# Binder residues at the helical face of a ferredoxin-type protein

## The target and its site

The target was a 4Fe-4S ferredoxin-type domain-containing protein from Chloroflexota, possibly one domain of a longer chain. Proteins of this type typically hold iron-sulfur clusters through cysteines.

Target sequence: MDSELIQQIRNQARDLLESGTVKGVIGYERASDGLTARPFFAYEPAAVERLIFDETCSHNLARYLVDKKNEKMAVVVKPCDSRAINLLLNEEQIKRDMVFVIGVTCPGVVETSWNHKDEELQARCKTCQLVEPPVYDFLAKGEAVERPQGEPYLDVQEMESKPITERKAFWSEQFDRCIRCYACRQVCPGCYCPECFVEQLNPLWVGIRIAPKENELWQIMRAFHLAGRCIGCDECERVCPVDIPLSLLNRKLEKEVKELFDFQAGLNPEEQPPLATFKKEEKLGFEE

The binder was a 93-residue minibinder built from five helices.

Starting binder sequence: MSKKDKLLEIFFDIDDEEIREKIFKLQKKLIKILPEKGSNVGKIYSRLLKKFEEFKYLIFFNFLAHAVHEVKKIGDEEAIEILKELFDILKNN

Folding the sequences together gives this model.
Amino acid sequence: MDSELIQQIRNQARDLLESGTVKGVIGYERASDGLTARPFFAYEPAAVERLIFDETCSHNLARYLVDKKNEKMAVVVKPCDSRAINLLLNEEQIKRDMVFVIGVTCPGVVETSWNHKDEELQARCKTCQLVEPPVYDFLAKGEAVERPQGEPYLDVQEMESKPITERKAFWSEQFDRCIRCYACRQVCPGCYCPECFVEQLNPLWVGIRIAPKENELWQIMRAFHLAGRCIGCDECERVCPVDIPLSLLNRKLEKEVKELFDFQAGLNPEEQPPLATFKKEEKLGFEE
Amino acid sequence: MSKKDKLLEIFFDIDDEEIREKIFKLQKKLIKILPEKGSNVGKIYSRLLKKFEEFKYLIFFNFLAHAVHEVKKIGDEEAIEILKELFDILKNN
């Protein structure tokens, strides 16, 4: 745990709360297991002493800004999580002057185990090249860490090398395990619609019962709605109680959008996703 | 068929050419009427399909996801019925 990085976060959070600049600060605290981190909302200066940051800080805290959009909040973000802030700003779900962004330089986050031994970087961190958040008001700086040089999309390439019948069987089996709990929707910063199509009863797009083809339709519709809007945080996979490899589907779509449009979500605050709604006239990311 | 075109066969088991033609015909119909009913989503997807025809399956699924929101917003019965038919095909194939 980098004590100088944590102190920078705490000092900035304290100043914001003492001055009344923000109503609260969204950060991380030590979880009840004493080993991992969890989301924490500090509403008074004394509470900032609970703020931490370390390699267990997996959660994308930007999701909470939608729930707090009527209050001026500060949020602690990793470089990857701050991409979600740009997404939310671009899609007009939050206002820039209602959020103070406490960015951190991130050494990567690890997969956690019950004994915390032999921890490896999360798959997303093995290919991550973001050193600095693409948006911030303050940057807490930790020790410089060399970014891993893992090959992006290796998991997608491996799946695509298999025969179509094998790929079809794999995804059918995965989606058949879905229990329609919607945890994946709830944690996603891009899934902020107050009434999702899967929950609509008039019209009834997807039936209420758990059925294999309707599970498949739900998961495909969710993922494709997020094409060009996914920031790769993998929260949806981490919360899935039946371990559907949602990140593999998300990365496949990210690869397609990158190759087709030369675009990645949330890296440039002034660039709209190429598959966004038609409400604004704009060029695609290439020949027009 | 390109690997982009295999998405219907992988996820929805739609390898019947007649069924594939039907879903794309319904998509084109919806793309055409949405601007007439106050939504410009159809104009965007018409342009995307014209420019990137070889990625029509990626565009189709992305369009379907956005069309659900648009047809409910405009409240047009013809557009809703077209989208219902698309969903019925996907749920049964």

All structures and binding outcomes here were computed by a model, not measured in the laboratory.

The site was mostly helical and rich in greasy side chains. One target patch, W171, F175, I220, F224 and L249, received F11 from the binder's helix 1 and F61 from its helix 4. A second, F197, W205, L217 and M221, met helices 4 and 5. L260 and F261 lay under the loop between helices 3 and 4. Charges framed these patches: the target's K168 paired with the binder's D13, and its E214 with K91.

## Helix 3 and the loop after helix 1

The first mutant carried K51R, in helix 3, and ranked about the same as the starting design, which remained the current lead. K51 had made no steady contact. R51 packed against the target's F286 and its side chain hydrogen-bonded to that residue's backbone, while the binder's I44 lost its contact with F278. The new contacts may have been offset by that loss.

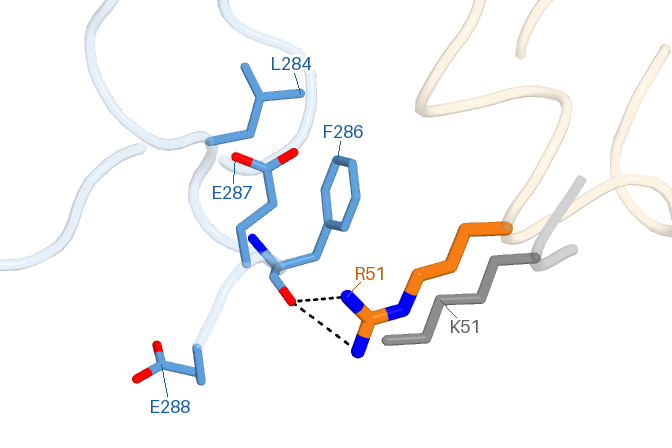
Close-up of K51R with target residues L284, F286, E287 and E288; the old side chain is gray, the new one orange and the target's residues blue. Here and below, any dashes link polar atoms that lie close in one sampled model; only those that persist from model to model count as bonds in the text.

The next mutant combined D13E, in the loop after helix 1, with V71N, in helix 4. It ranked far worse and was dropped. D13 had formed a salt bridge with the target's K168, which E13 hardly reached; V71 had packed against W205, which N71 did not hold. The whole binder also settled into a different pose. Asparagine is a poor match for a greasy surface, but the two mutations came together and neither can be blamed alone.

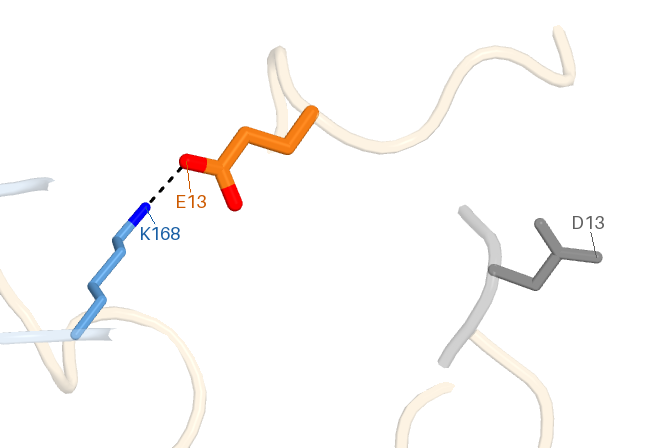
Close-up of D13E beside target residue K168, with the old binder laid onto the new pose.

R47K, in helix 3, ranked better and became the current lead. R47 had made no steady contact, whereas K47 packed on the target's F286 and formed a salt bridge with E287. Nearby, the binder's K51 and H66 gained hydrogen bonds to the backbones of F286 and A276. A positive charge suits E287, but arginine carries one too, so charge alone does not explain the predicted gain.

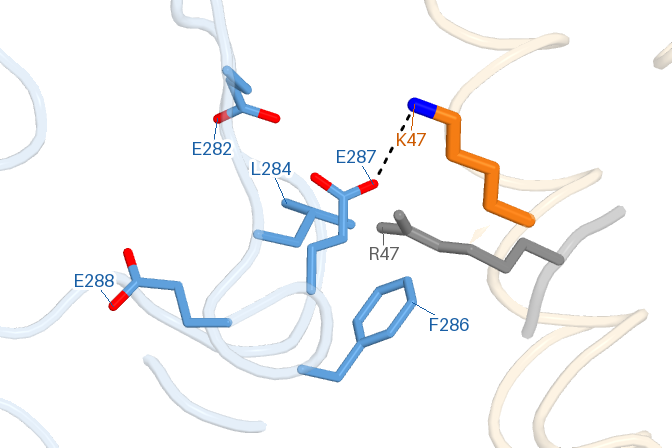
Close-up of R47K with target residues E282, L284, F286, E287 and E288.

## Helix 4 and the loop leading into it

F61L, in helix 4, ranked better than the R47K design and was carried forward. Both side chains packed on the target's I220 and F224, so the contacts do not account for the improvement. Leucine is smaller than phenylalanine, and relief of crowding is one possible reason.

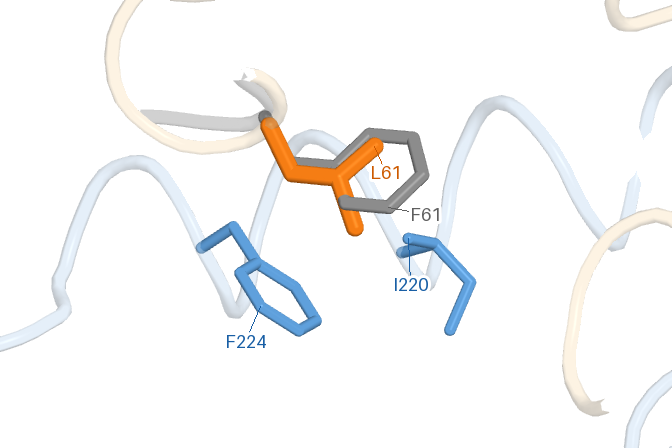
Close-up of F61L with target residues I220 and F224.

F52Y, in the loop before helix 4, made no real difference to the ranking, and the current lead stood. F52 had packed on the target's F261 and F286; Y52 kept both and added L260. The two side chains differ by a single hydroxyl, which found no hydrogen-bonding partner on the target, and this probably explains the near-equal result.

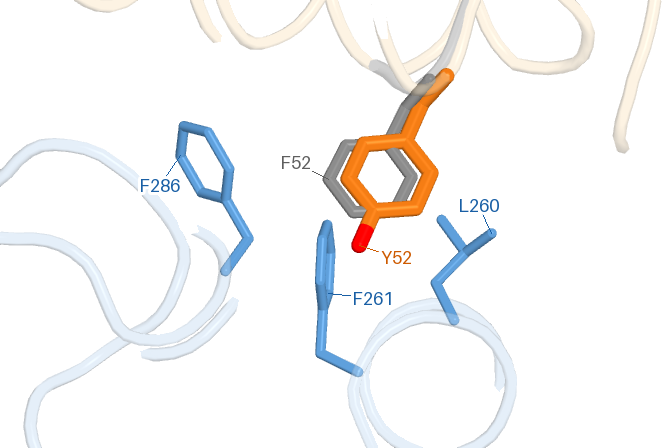
Close-up of F52Y with target residues L260, F261 and F286.

Q27E, in helix 2, and F55Y, in the same loop as F52, were tested together. The pair ranked better and became the current lead. Residue 27 touched nothing steadily on the target before or after, and residue 55 stayed against L260 as either phenylalanine or tyrosine. Elsewhere, the binder's V71 regained W205 and its A65 reached M221. The gain cannot be assigned to either mutation, and the direct contacts do not explain it.

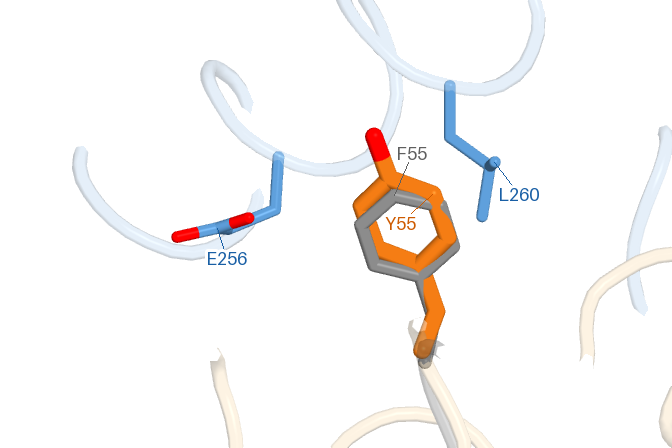
Close-up of F55Y with target residues E256 and L260.

## Helix 2 and the middle of helix 4

P35A, in helix 2, ranked better and replaced the current lead. Neither side chain met the target, so any effect had to be indirect. Alanine generally suits a helix better than proline, and a steadier binder may be the cause. In the new model the backbone of F12 hydrogen-bonded to the target's K213, Y45 reached the backbone of L275 through its side chain, and L58 packed on E256. K47, however, let go of F286.

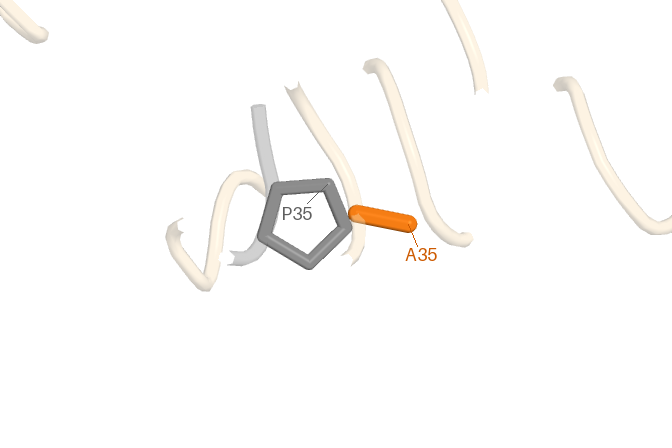
Close-up of P35A, where no target residue is close enough to be drawn.

L64F, in helix 4, ranked worse than the P35A design and was not kept. Leucine and phenylalanine both packed on the target's M221. What changed lay further away: F12 lost its backbone hydrogen bond to K213 and its packing on E216, and Y45 lost its bond to the backbone of L275. The bulkier ring may have disturbed the fit around it.

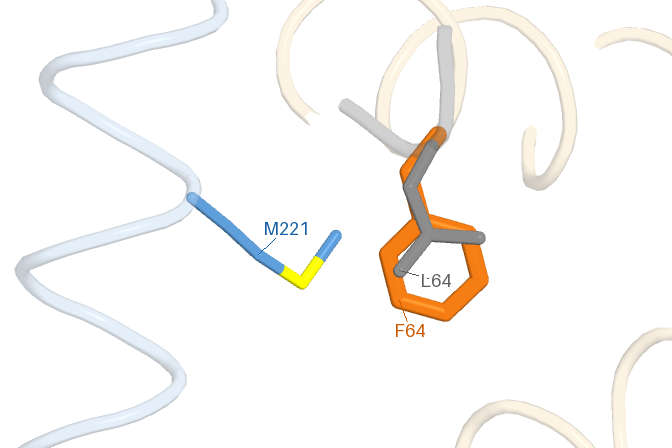
Close-up of L64F with target residue M221.

## Helix 1 and its following loop

F11W, in helix 1, ranked far worse, leaving the current lead in place. F11 had sat among the target's W171, F175, I220, F224 and L249. W11 kept four of these but lost F175, and its neighbors I10 and F12 lost contacts with I164, K213 and E216. Tryptophan is just as greasy but larger, so the pocket was probably too tight for it.

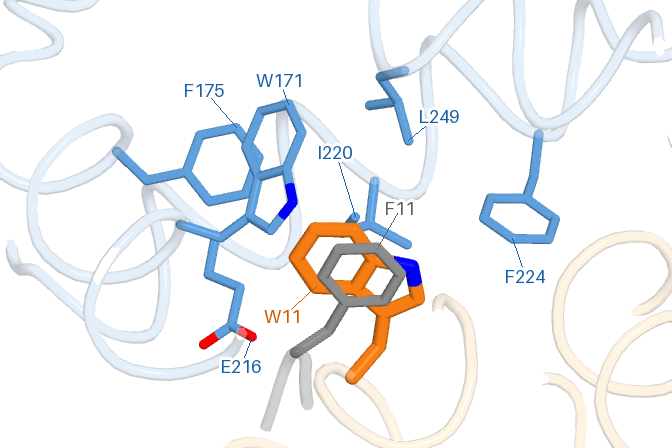
Close-up of F11W with target residues W171, F175, E216, I220, F224 and L249.

D13Y, in the loop after helix 1, also ranked far worse and was set aside. D13 had packed on the target's K168 and formed a salt bridge with it. Y13 still touched K168, added I164 and made a backbone hydrogen bond to K168, but the salt bridge was gone. E9 found a new one with R167, while I10 lost both I164 and R167. Removing the negative charge opposite K168 is the likeliest reason for the predicted loss.

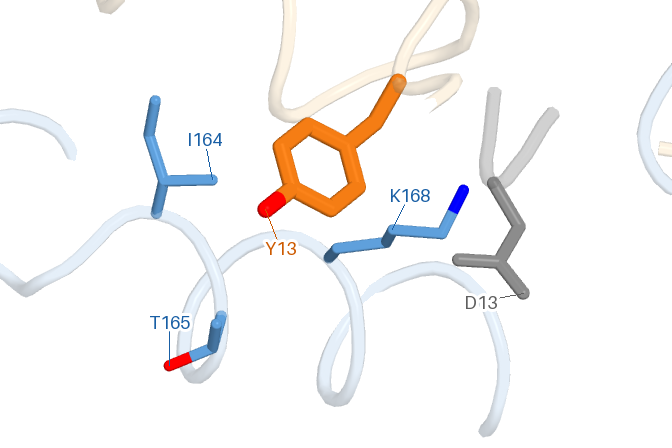
Close-up of D13Y with target residues I164, T165 and K168, with the old binder laid onto the new pose.

## Helix 5 and the return to helices 3 and 4

L83I, in helix 5, ranked level with the current lead, which was retained. Both side chains packed on the target's W205. They are equally greasy and equal in size, which fits the unchanged ranking, even though F12 lost its contacts with K213 and E216.

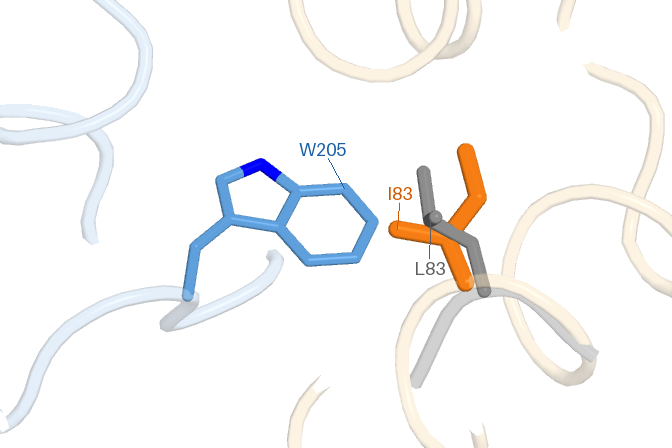
Close-up of L83I with target residue W205.

K47N, in helix 3, and L58A, in helix 4, were introduced together, and the double mutant ranked worse. It was not carried forward. K47 had made no steady contact in the current lead, and N47 only grazed the target's E288. L58 had packed on F224 and E256; A58 scarcely met F224 and lost E256. Alanine's small side chain leaves less greasy surface to bury, a plausible cause, though the pairing leaves it unproven.

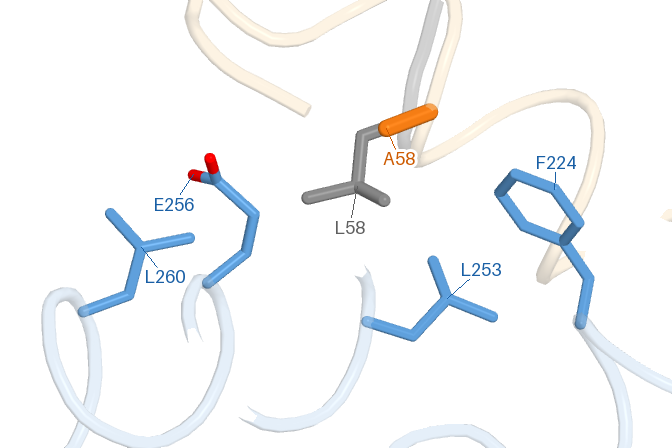
Close-up of L58A with target residues F224, L253, E256 and L260.

Y45N, in helix 3, ranked worse and was rejected. The side chain of Y45 had hydrogen-bonded to the backbone of the target's L275, whereas N45 made no steady contact. L58 also lost E256, and A65 lost F224. The missing hydrogen bond probably contributed to the predicted loss.

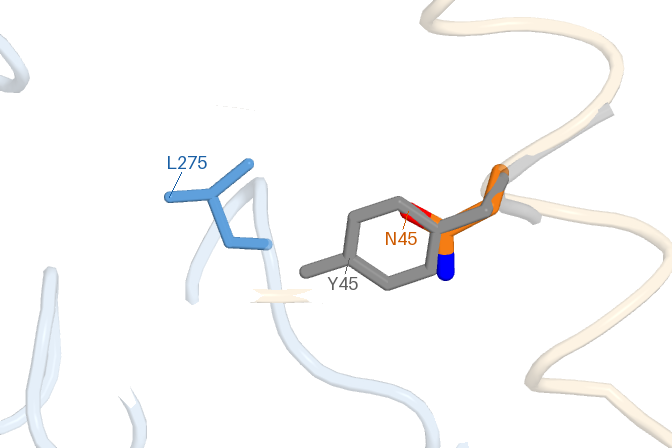
Close-up of Y45N with target residue L275.

V41E and Y45W, both in helix 3, were then combined, and this mutant too ranked worse than the current lead. V41 had only brushed the target's T277, and E41 made no steady contact. W45, like N45 before it, failed to keep the hydrogen bond to L275. That shared loss may matter, but V41E prevents a clean reading of tryptophan at this position.

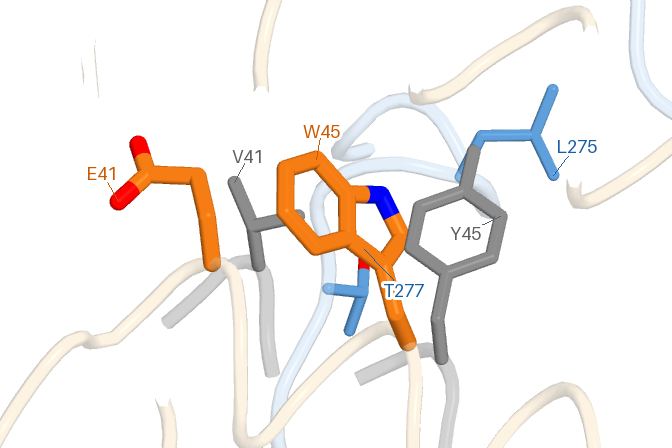
Close-up of Y45W and V41E with target residues L275 and T277.

## The final design

The best design overall was the P35A mutant, which also carried R47K, F61L, Q27E and F55Y. It was predicted to rank far better than the starting design, with a confidently modelled interface.

Final binder sequence: MSKKDKLLEIFFDIDDEEIREKIFKLEKKLIKILAEKGSNVGKIYSKLLKKFEEYKYLIFLNFLAHAVHEVKKIGDEEAIEILKELFDILKNN

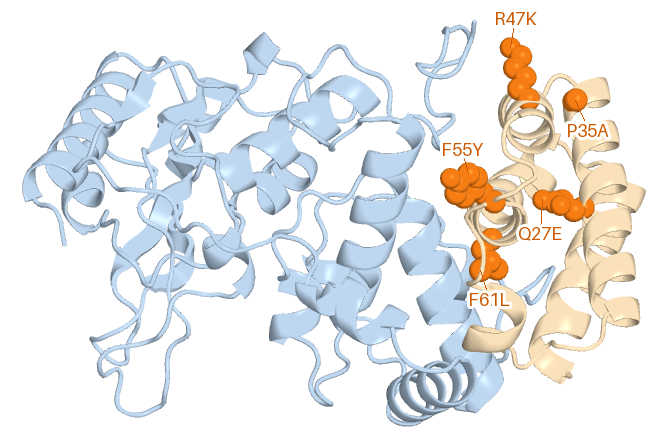
The whole final complex, with the target pale blue, the binder pale orange and the side chains that differ from the start shown as orange spheres.

## What this target wants from a binder

The predictions favor a greasy binder face whose side chains are sized to the target's pockets. At position 11, phenylalanine was strongly preferred to tryptophan. Leucine was preferred to phenylalanine at 61, against I220 and F224, and at 64, against M221. Position 83, facing W205, accepted leucine or isoleucine, and position 52, near F261, accepted phenylalanine or tyrosine. Leucine at 58 and valine at 71 also look worth keeping, but their replacements were tested only alongside other mutations.

Polar groups appear to help where they have a partner. Aspartate at 13 answers K168, and tyrosine there was expected to hurt badly; glutamate was tried only in a pair, so its own effect is unknown. Tyrosine at 45 reaches the backbone of L275, and asparagine was a poor substitute. Lysine at 47 ranked above arginine, for reasons the contacts leave open.

Positions away from the target can matter too, as P35A suggests. The predictions advise against oversized rings in filled pockets, and against giving up the negative charge opposite K168. F87, V68 and K91 also make extensive contacts, but they were never varied, so their importance is inferred from the model alone.